Mutations in a minibinder against MIX23

The target is protein MIX23 from Neoptera.

Target sequence: MATTSVQCGDFLEFQDLLKKMRLIDDKIIYMLNTTIPTESFKGQVDPTAQCKDLFQQIESEHAHRERAITKCLNVTKEKVMHMKKLKDNGDESTTLLKNLRKEQNKLRLLQSELNIEEVVRKRTVQVYYERCRGFYKPPHMDT

Starting binder sequence: SDEELIKELKEAVKIYAKVLKGGLSVEGISTIADAAHRVILYSDNEEDRKYADEVIDLLINQQ

Co-folded model of the target and the binder:
Amino acid sequence: MATTSVQCGDFLEFQDLLKKMRLIDDKIIYMLNTTIPTESFKGQVDPTAQCKDLFQQIESEHAHRERAITKCLNVTKEKVMHMKKLKDNGDESTTLLKNLRKEQNKLRLLQSELNIEEVVRKRTVQVYYERCRGFYKPPHMDT
Amino acid sequence: SDEELIKELKEAVKIYAKVLKGGLSVEGISTIADAAHRVILYSDNEEDRKYADEVIDLLINQQ
């Protein structure tokens, strides 16, 4: 059962959750490699329907991960904004400056996670195309 | 520790880098990225953080 609730406090906890969500793509890739036949239609497999369903799942899982990353990115942006406002108003405590730098690094890593998400999505779509190109061509995948 | 952070990143790269020309698996991409992000976030060693940044750039620019 996949969780749809995301906590945006600790980066390591978010990272662990995001990795679990991304492993769903490995399950999709496994199903592409084992369920979509190249030589045989033994049984009652409908490759066109399977390919359509799998592509919809690829899109859904990517959208879910992207929303989770964007939610945490926005929370972190607000924290950085608040701490910058305190600094601009004259607070130069060592604690504030350390916490600001930590949140700025977290923000940079969350932006990096969006870029990694595109790498993940493109890898899954690459396998999809190799396996499904003879059965179903999703909208907006014209060559 | 800083030594464990960089060790984990280098191990992940070693394990998964053999498939770079054919494309990394999703597990490989995630494992390398996660280890690199931990180095960037927690390591005090500037050289190791620079290495981790370069690894992230390679992952992103493999396309």
């Amino acid at each position: 059962m996949a969780t749809t609730s995301v906590q945006c406090g600790d980066f390591l906890e978010f990272q662990d959750l995001l990795k679990k969500m991304r492993l769903i793509d490995d399950k999709i890739i496994y199903m592409l490699n084992t369920t979509i036949p190249t030589e045989s239609f033994k049984g009652q497999v409908d490759p066109t329907a399977q390919c359509k369903d799998l592509f919809q799942q690829i899109e859904s899982e990517h959208a879910h991960r992207e929303r989770a990353i964007t939610k945490c990115l926005n929370v972190t942006k607000e924290k950085v904004m608040h701490m910058k406002k305190l600094k601009d108003n004259g607070d130069e405590s060592t604690t504030l400056l350390k916490n600001l730098r930590k949140e700025q690094n977290k923000l940079r890593l969350l932006q990096s996670e969006l870029n990694i998400e595109e790498v993940v999505r493109k890898r899954t779509v690459q396998v999809y195309y190799e396996r499904c190109r003879g059965f179903y061509k999703p909208p907006h995948m014209d060559t | 520790s800083d030594e464990e952070l960089i060790k984990e990143l280098k191990e992940a790269v070693k394990i998964y880098a053999k498939v770079l020309k054919g494309g990394l698996s999703v597990e490989g991409i995630s494992t390398i990225a996660d280890a690199a992000h931990r180095v960037i976030l927690y390591s005090d060693n500037e050289e190791d953080r620079k290495y981790a940044d370069e690894v992230i750039d390679l992952l992103i620019n493999q396309q």

All structures and binding effects here are predictions, not measurements, and may be mistaken.

The V26E+R38H variant is predicted to associate far less readily than its parent, the starting binder. Binder Val26, in the second helix, lies against target Arg22, Asp25, Asp26 and Val120. Glutamate gains a salt bridge to target Arg123 and a hydrogen bond to Thr124, but puts negative charge beside both aspartates, which may cost more than those bonds return. His38 keeps the arginine's contacts with target Leu12 and Gln15.

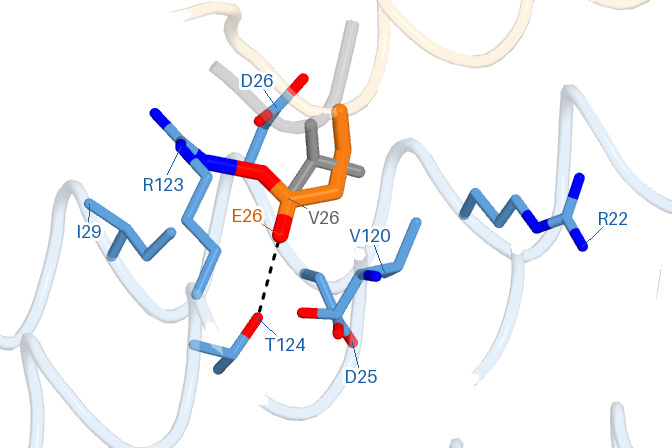
V26E near target Asp25, Asp26 and Arg123, with the old side chain gray, the new one orange and target residues blue. Only one of the repeated predictions is pictured each time, with dashes for its possible hydrogen bonds; the text goes by what most predictions agree on, which may be fewer bonds.

With I29E+Q63L, computed binding comes out much weaker than for the parent. Ile29, in the second helix, trades a nonpolar contact with target Val119 for a salt bridge to Arg123. The terminal Leu63 reaches target Val119 as well as Lys122, but binder Ala33 and Leu59 both leave target Ile116. An ion pair seems a poor substitute for this hydrophobic packing.

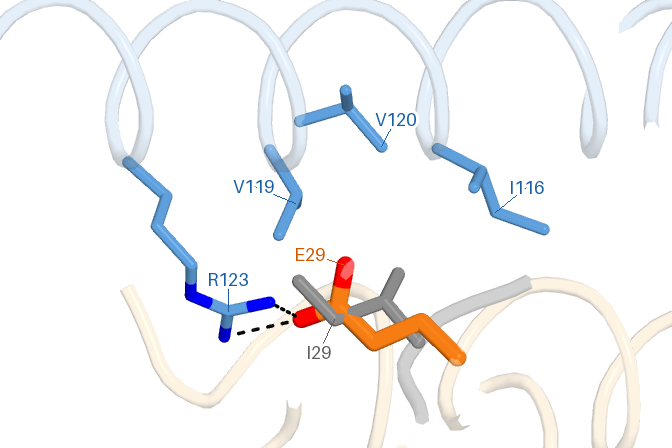
I29E beside target Ile116, Val119, Val120 and Arg123.

With S30D+H37N, the binder is expected to bind far less tightly. Asp30 forms a salt bridge with target Arg22, which serine only grazes. Further along the helix, His37 touches target Phe11 and Leu109 and hydrogen-bonds to Ser112 and Glu113. The smaller asparagine loses Leu109 and Ser112, and binder Asp53 loses its salt bridge to target Arg108. The ring's combination of packing surface and polar atoms may be hard to replace.

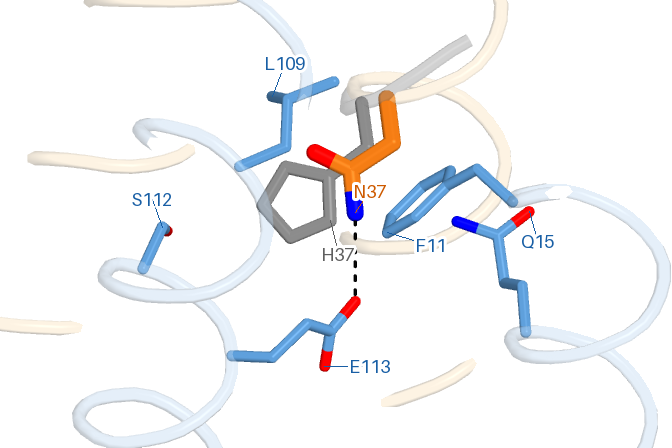
H37N among target Phe11, Leu109, Ser112 and Glu113.

Set against the parent, E27M+R38K is about equivalent in predicted binding. Methionine keeps the contact of Glu27 with target Leu23 and removes a like charge near target Asp26, but gives up a backbone hydrogen bond to that residue. Lys38 stays against target Leu12 without the arginine's bond to Gln15. Gains and losses may cancel, and the parent is retained.

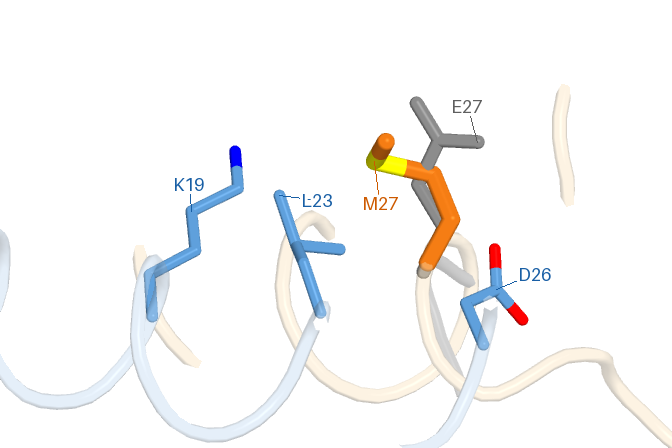
E27M beside target Lys19, Leu23 and Asp26.

Modelled binding after L24H+E27L is better than that of the parent. In the loop before the second helix, His24 rests against target Val127. The backbone hydrogen bond from Leu24 to target Arg123 disappears, but binder Val19 and Gly23 form their own. Leu27 removes the charge near target Asp26 while keeping both the Leu23 contact and the backbone bond that methionine loses. Either mutation could supply the gain, and this variant becomes the parent.

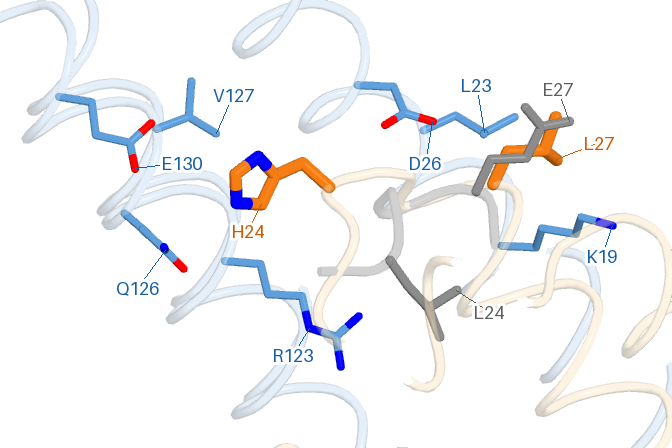
E27L and L24H with target Leu23, Asp26, Arg123 and Val127.

The V26W+Y42F variant is predicted to associate much less readily than the new parent. Tryptophan spreads onto target Ile29, Arg123 and Thr124, but loses the valine's contact with Arg22 and its backbone bond to Asp26. Phe42 lies against target Leu12 just as tyrosine does. The bulky indole may disturb the seating of the helix despite touching more of the target.

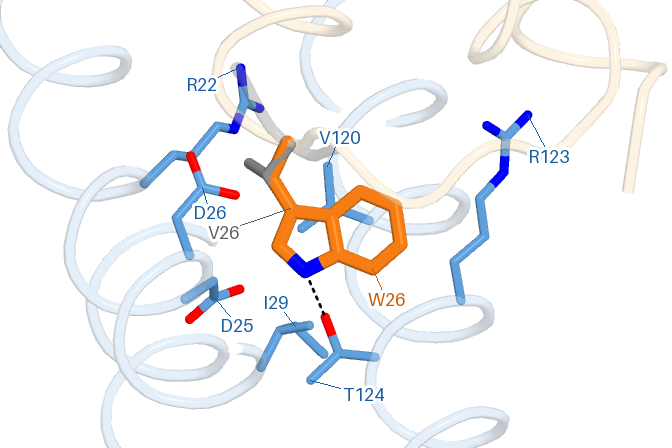
V26W among target Arg22, Asp26, Ile29, Arg123 and Thr124.

With T31D+I56T, binding is calculated to be far weaker than for the parent. Asp31 replaces the threonine's hydrogen bond to target Lys19 with a salt bridge, while position 56, in the third helix, only skims target Ser112 in either form. Binder Val19 loses its bond to target Arg123, and Val26 leaves Arg22. The mutated contacts explain little, although a polar residue at 56 might weaken the binder's own helical packing.

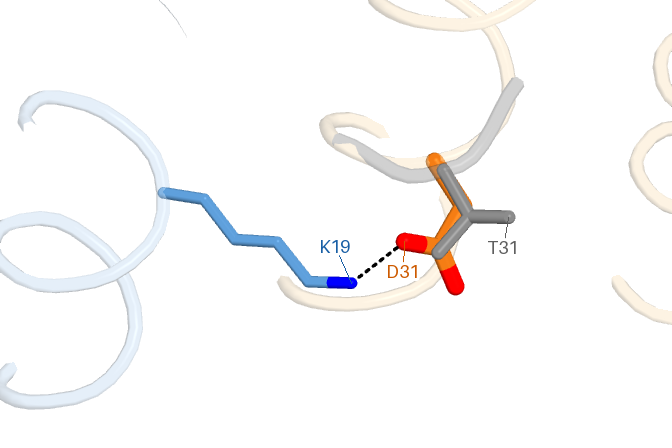
T31D next to target Lys19.

With V26K+D34N, the binder is expected to bind much less tightly. Lys26 forms no salt bridge with the target's nearby aspartates, and abandons Arg22, Asp26 and Val120 for Ile29 and Arg123. Asn34 removes a like charge near target Glu113 and bonds to the backbone of Gln15. The binder's loop loses its hold on target Arg123 and Val127. Taken with the glutamate and tryptophan variants, this suggests that position 26 prefers a compact, uncharged side chain.

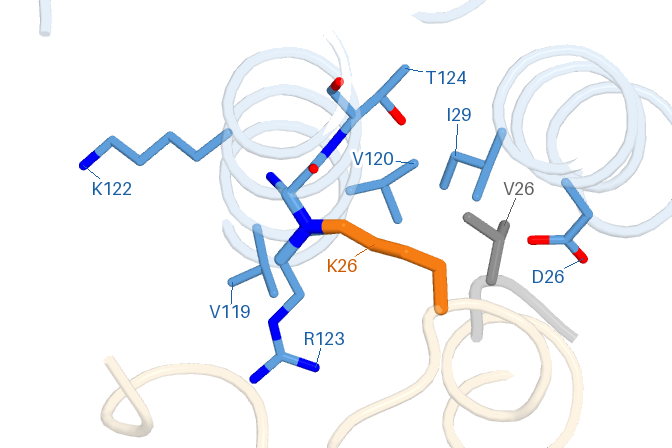
V26K near target Asp26, Ile29, Val120 and Arg123.

Compared with the parent, R38N+Y42E gives stronger predicted binding. Both positions lie late in the second helix, against target Leu12. Asn38 gives up that contact for a hydrogen bond to target Gln15, and Glu42 only brushes the leucine. Large side chains thus appear unnecessary here, and an amide is a natural partner for glutamine, though the individual contributions are unresolved. Both mutations pass into the parent.

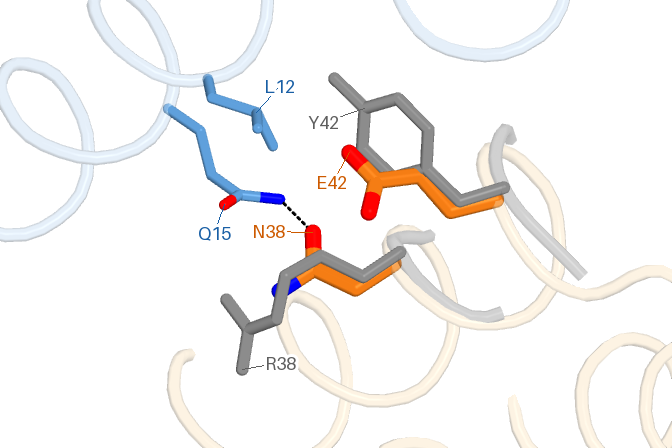
R38N and Y42E beside target Leu12 and Gln15.

Predicted binding after I29D+I60V is far worse than that of this parent. Like glutamate earlier, Asp29 pairs with target Arg123 and loses Val119. Binder Tyr16 gains a hydrogen bond to that arginine, but the backbone bonds from Val19 and Gly23 disappear. Val60 preserves the contact with target Asn115, so the acid is the likelier cause, perhaps drawing the arginine away from the binder's backbone.

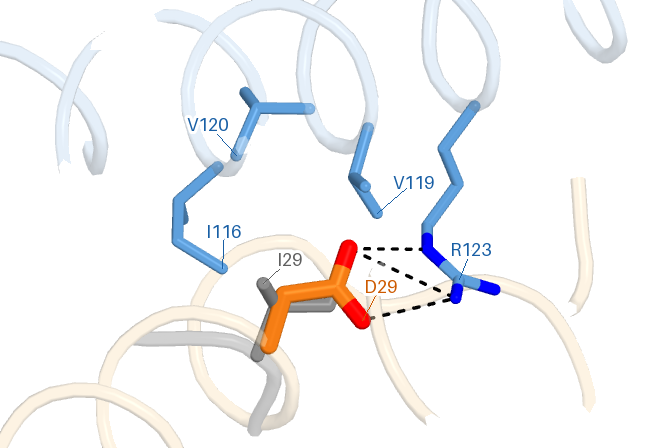
I29D beside target Val119, Val120 and Arg123.

The L27A+I29L variant is modelled as associating less readily than the parent. Ala27 keeps the backbone bond to target Asp26 but is too short to reach Leu23. Leu29 adds target Val120 to the isoleucine's contacts, yet binder Ala33 and Leu59 come away from target Ile116. Either the lost nonpolar surface at 27 or the altered branching at 29 could be responsible.

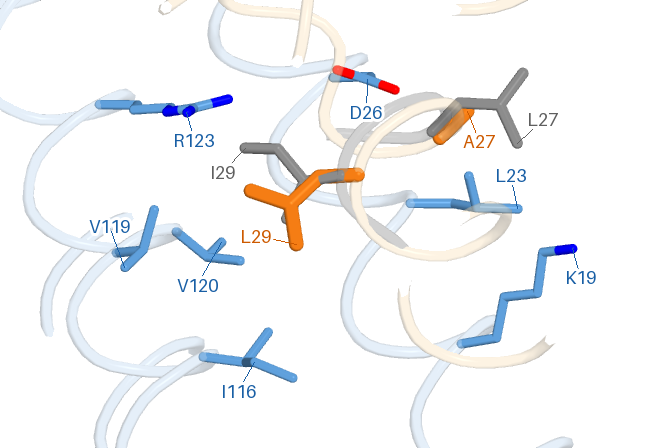
I29L and L27A with target Leu23, Asp26, Ile116, Val119 and Val120.

With H37R+Q62W, computed binding comes out much weaker than for the parent. Arg37 forms a salt bridge with target Glu113 and hydrogen bonds to Gln15 and Ser112, but brings positive charge close to target Arg22. Near the binder's end, Trp62 is as marginal to target Arg123 as the glutamine it replaces. Repulsion and excess length at 37 may outweigh the added bonds.

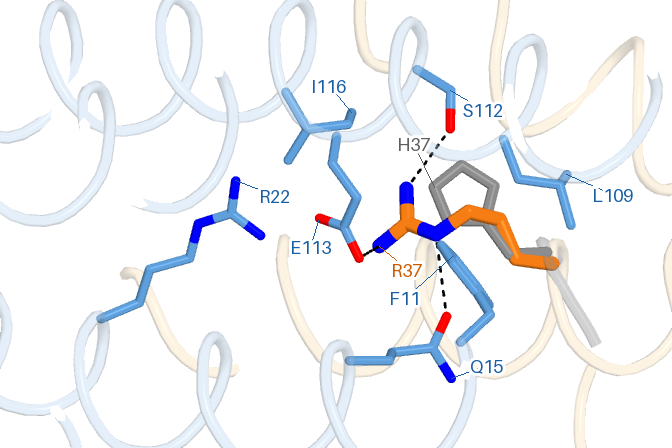
H37R among target Gln15, Arg22, Ser112 and Glu113.

With A33L+D34E, the binder is expected to bind far less tightly. Leu33 touches the same target residue as alanine, Ile116, so its extra bulk finds no new partner. Glu34 leaves target Gln15 for a salt bridge with Lys19, while binder Thr31 loses its bond to that lysine and His37 its bond to target Ser112. Crowding at 33 and competition for the lysine are both plausible costs.

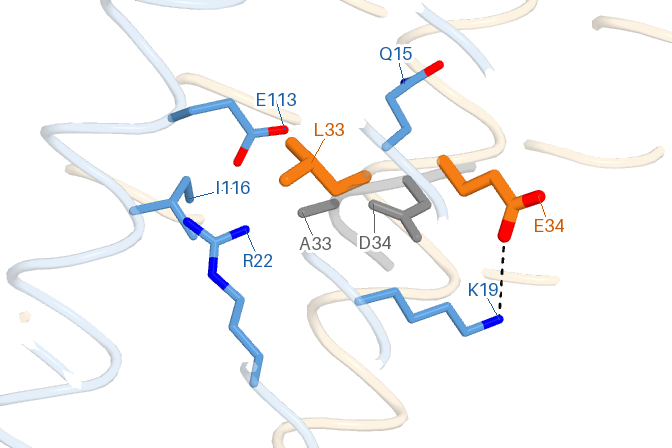
D34E and A33L with target Gln15, Lys19, Glu113 and Ile116.

Relative to the parent, H24I+N38R is weaker in predicted binding. Ile24 makes a backbone bond to target Arg123, as the original leucine does, but the Val127 contact and the bonds from binder Val19 and Gly23 vanish. Arg38 exchanges the bond to target Gln15 for contact with Leu12 and a salt bridge to Asp16. The variant largely undoes features of both earlier gains, which probably explains the decline.

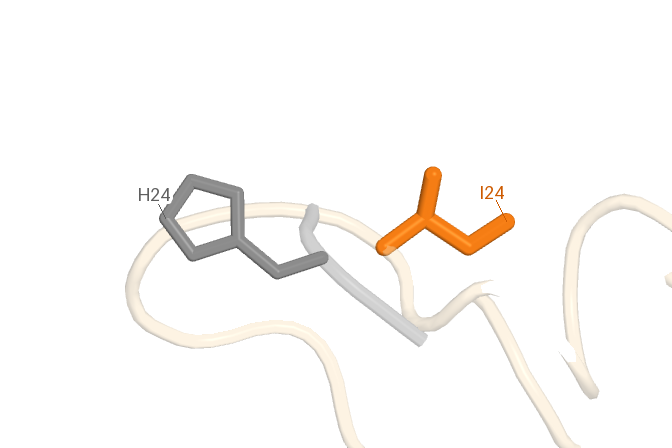
H24I with the old binder laid onto the new pose, and no target residue close enough to be drawn.

Modelled binding after L41W+Q63Y is on par with that of the parent. Leu41 touches target Leu12 and Leu109, and tryptophan extends this to Phe11, Lys102, Asn105 and Lys106. Tyr63 settles against target Lys122, which glutamine scarcely reaches. There seems to be room for aromatic rings at both ends of the interface, but the larger contact area brings no clear benefit, and the parent stays.

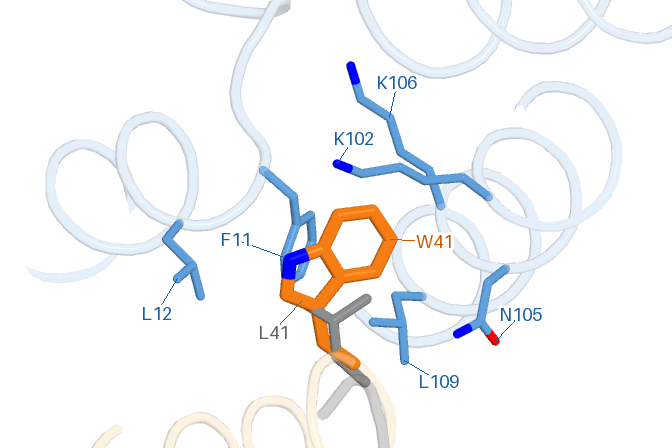
L41W among target Phe11, Leu12, Lys102, Asn105, Lys106 and Leu109.

The N38R+L59T variant is predicted to associate far less readily than the parent. Arg38 again trades the bond to target Gln15 for contact with Leu12, this time without a salt bridge. In the third helix, Thr59 still touches target Ile116, but is smaller, more polar and less suited to a helix than leucine. Poorer cover of the isoleucine may add to any cost of the arginine.

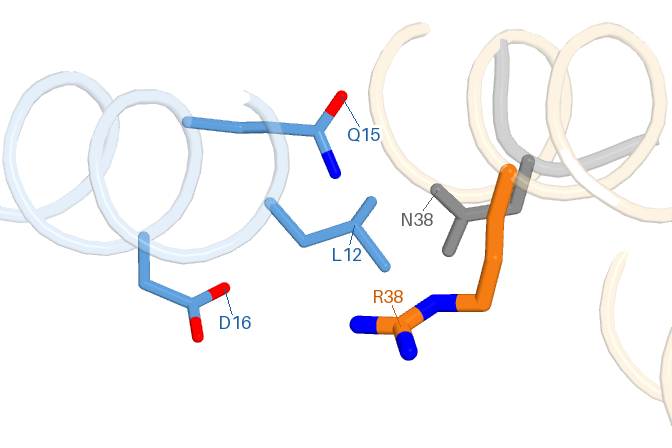
N38R beside target Leu12, Gln15 and Asp16.

With G22Q+E42S, binding is calculated to be weaker than for the parent. Gly22, in the loop, and Glu42 are only glancing neighbors of target Arg123 and Leu12, respectively, and neither replacement makes a lasting contact. Binder Val19 loses its backbone bond to target Arg123, and Ser30 leaves Lys19. The effect is probably indirect, perhaps because glycine permits a loop conformation that glutamine resists.

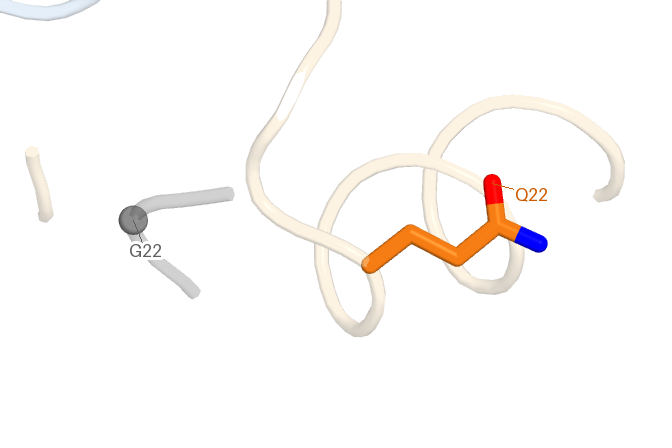
G22Q with the old binder laid onto the new pose, and no target residue near enough to be shown.

With I29Y+D34K, the binder is expected to bind much less tightly. Tyr29 touches target Val119 and Val120 and hydrogen-bonds to Arg123, while Lys34 removes the like charge near target Glu113 and pairs with Asp16. New hydrogen bonds appear nearby, but binder Val19 and Gly23 release target Arg123, and His24 leaves Val127. The larger side chains may shift the binder into a less favorable fit.

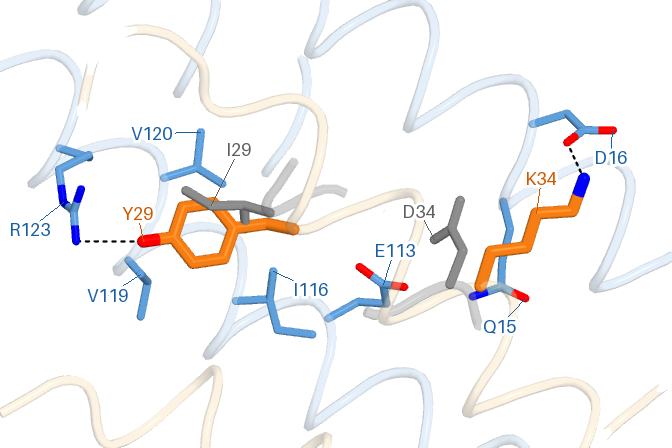
I29Y and D34K with target Gln15, Asp16, Val119, Val120 and Arg123.

The best design overall carries L24H+E27L+R38N+Y42E. It is predicted to bind far better than the starting binder, and its interface is modelled with confidence.

Final binder sequence: SDEELIKELKEAVKIYAKVLKGGHSVLGISTIADAAHNVILESDNEEDRKYADEVIDLLINQQ

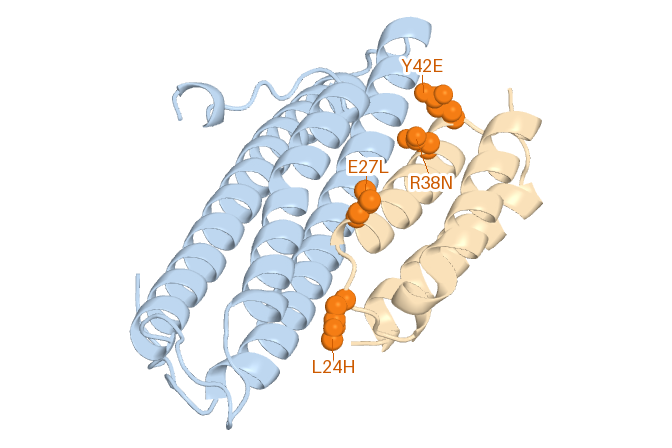
The final complex, with the target pale blue, the binder pale orange and the side chains that differ from the start as orange spheres.

The predictions favor a binder whose second helix presents closely fitting nonpolar side chains to the target: compact Val26 by Val120 and the acidic pair Asp25 and Asp26, Leu27 on Leu23, Ile29 on Val119, small Ala33 on Ile116, and Ile40 and Leu41 on Leu109. The third helix adds Leu59 against target Ile116 and Asp53 opposite Arg108. The favored hydrogen bonds come from modest side chains, with binder Thr31 meeting target Lys19, His37 meeting Ser112 and Glu113, and Asn38 meeting Gln15. At the loop, the preferred arrangement keeps Gly22, places His24 on target Val127 and offers the backbone of Val19 and Gly23 to target Arg123.

Because the mutations come in pairs, each preference is an inference. The predictions argue against charge or large rings at binder positions 26 and 29, extra bulk at 33, and replacing Asp34 or His37, whereas aromatic residues at 41 and 63 appear tolerated. New salt bridges and wider contact are not enough for this target, and the favored designs preserve the nonpolar fit and the backbone hydrogen bonds together.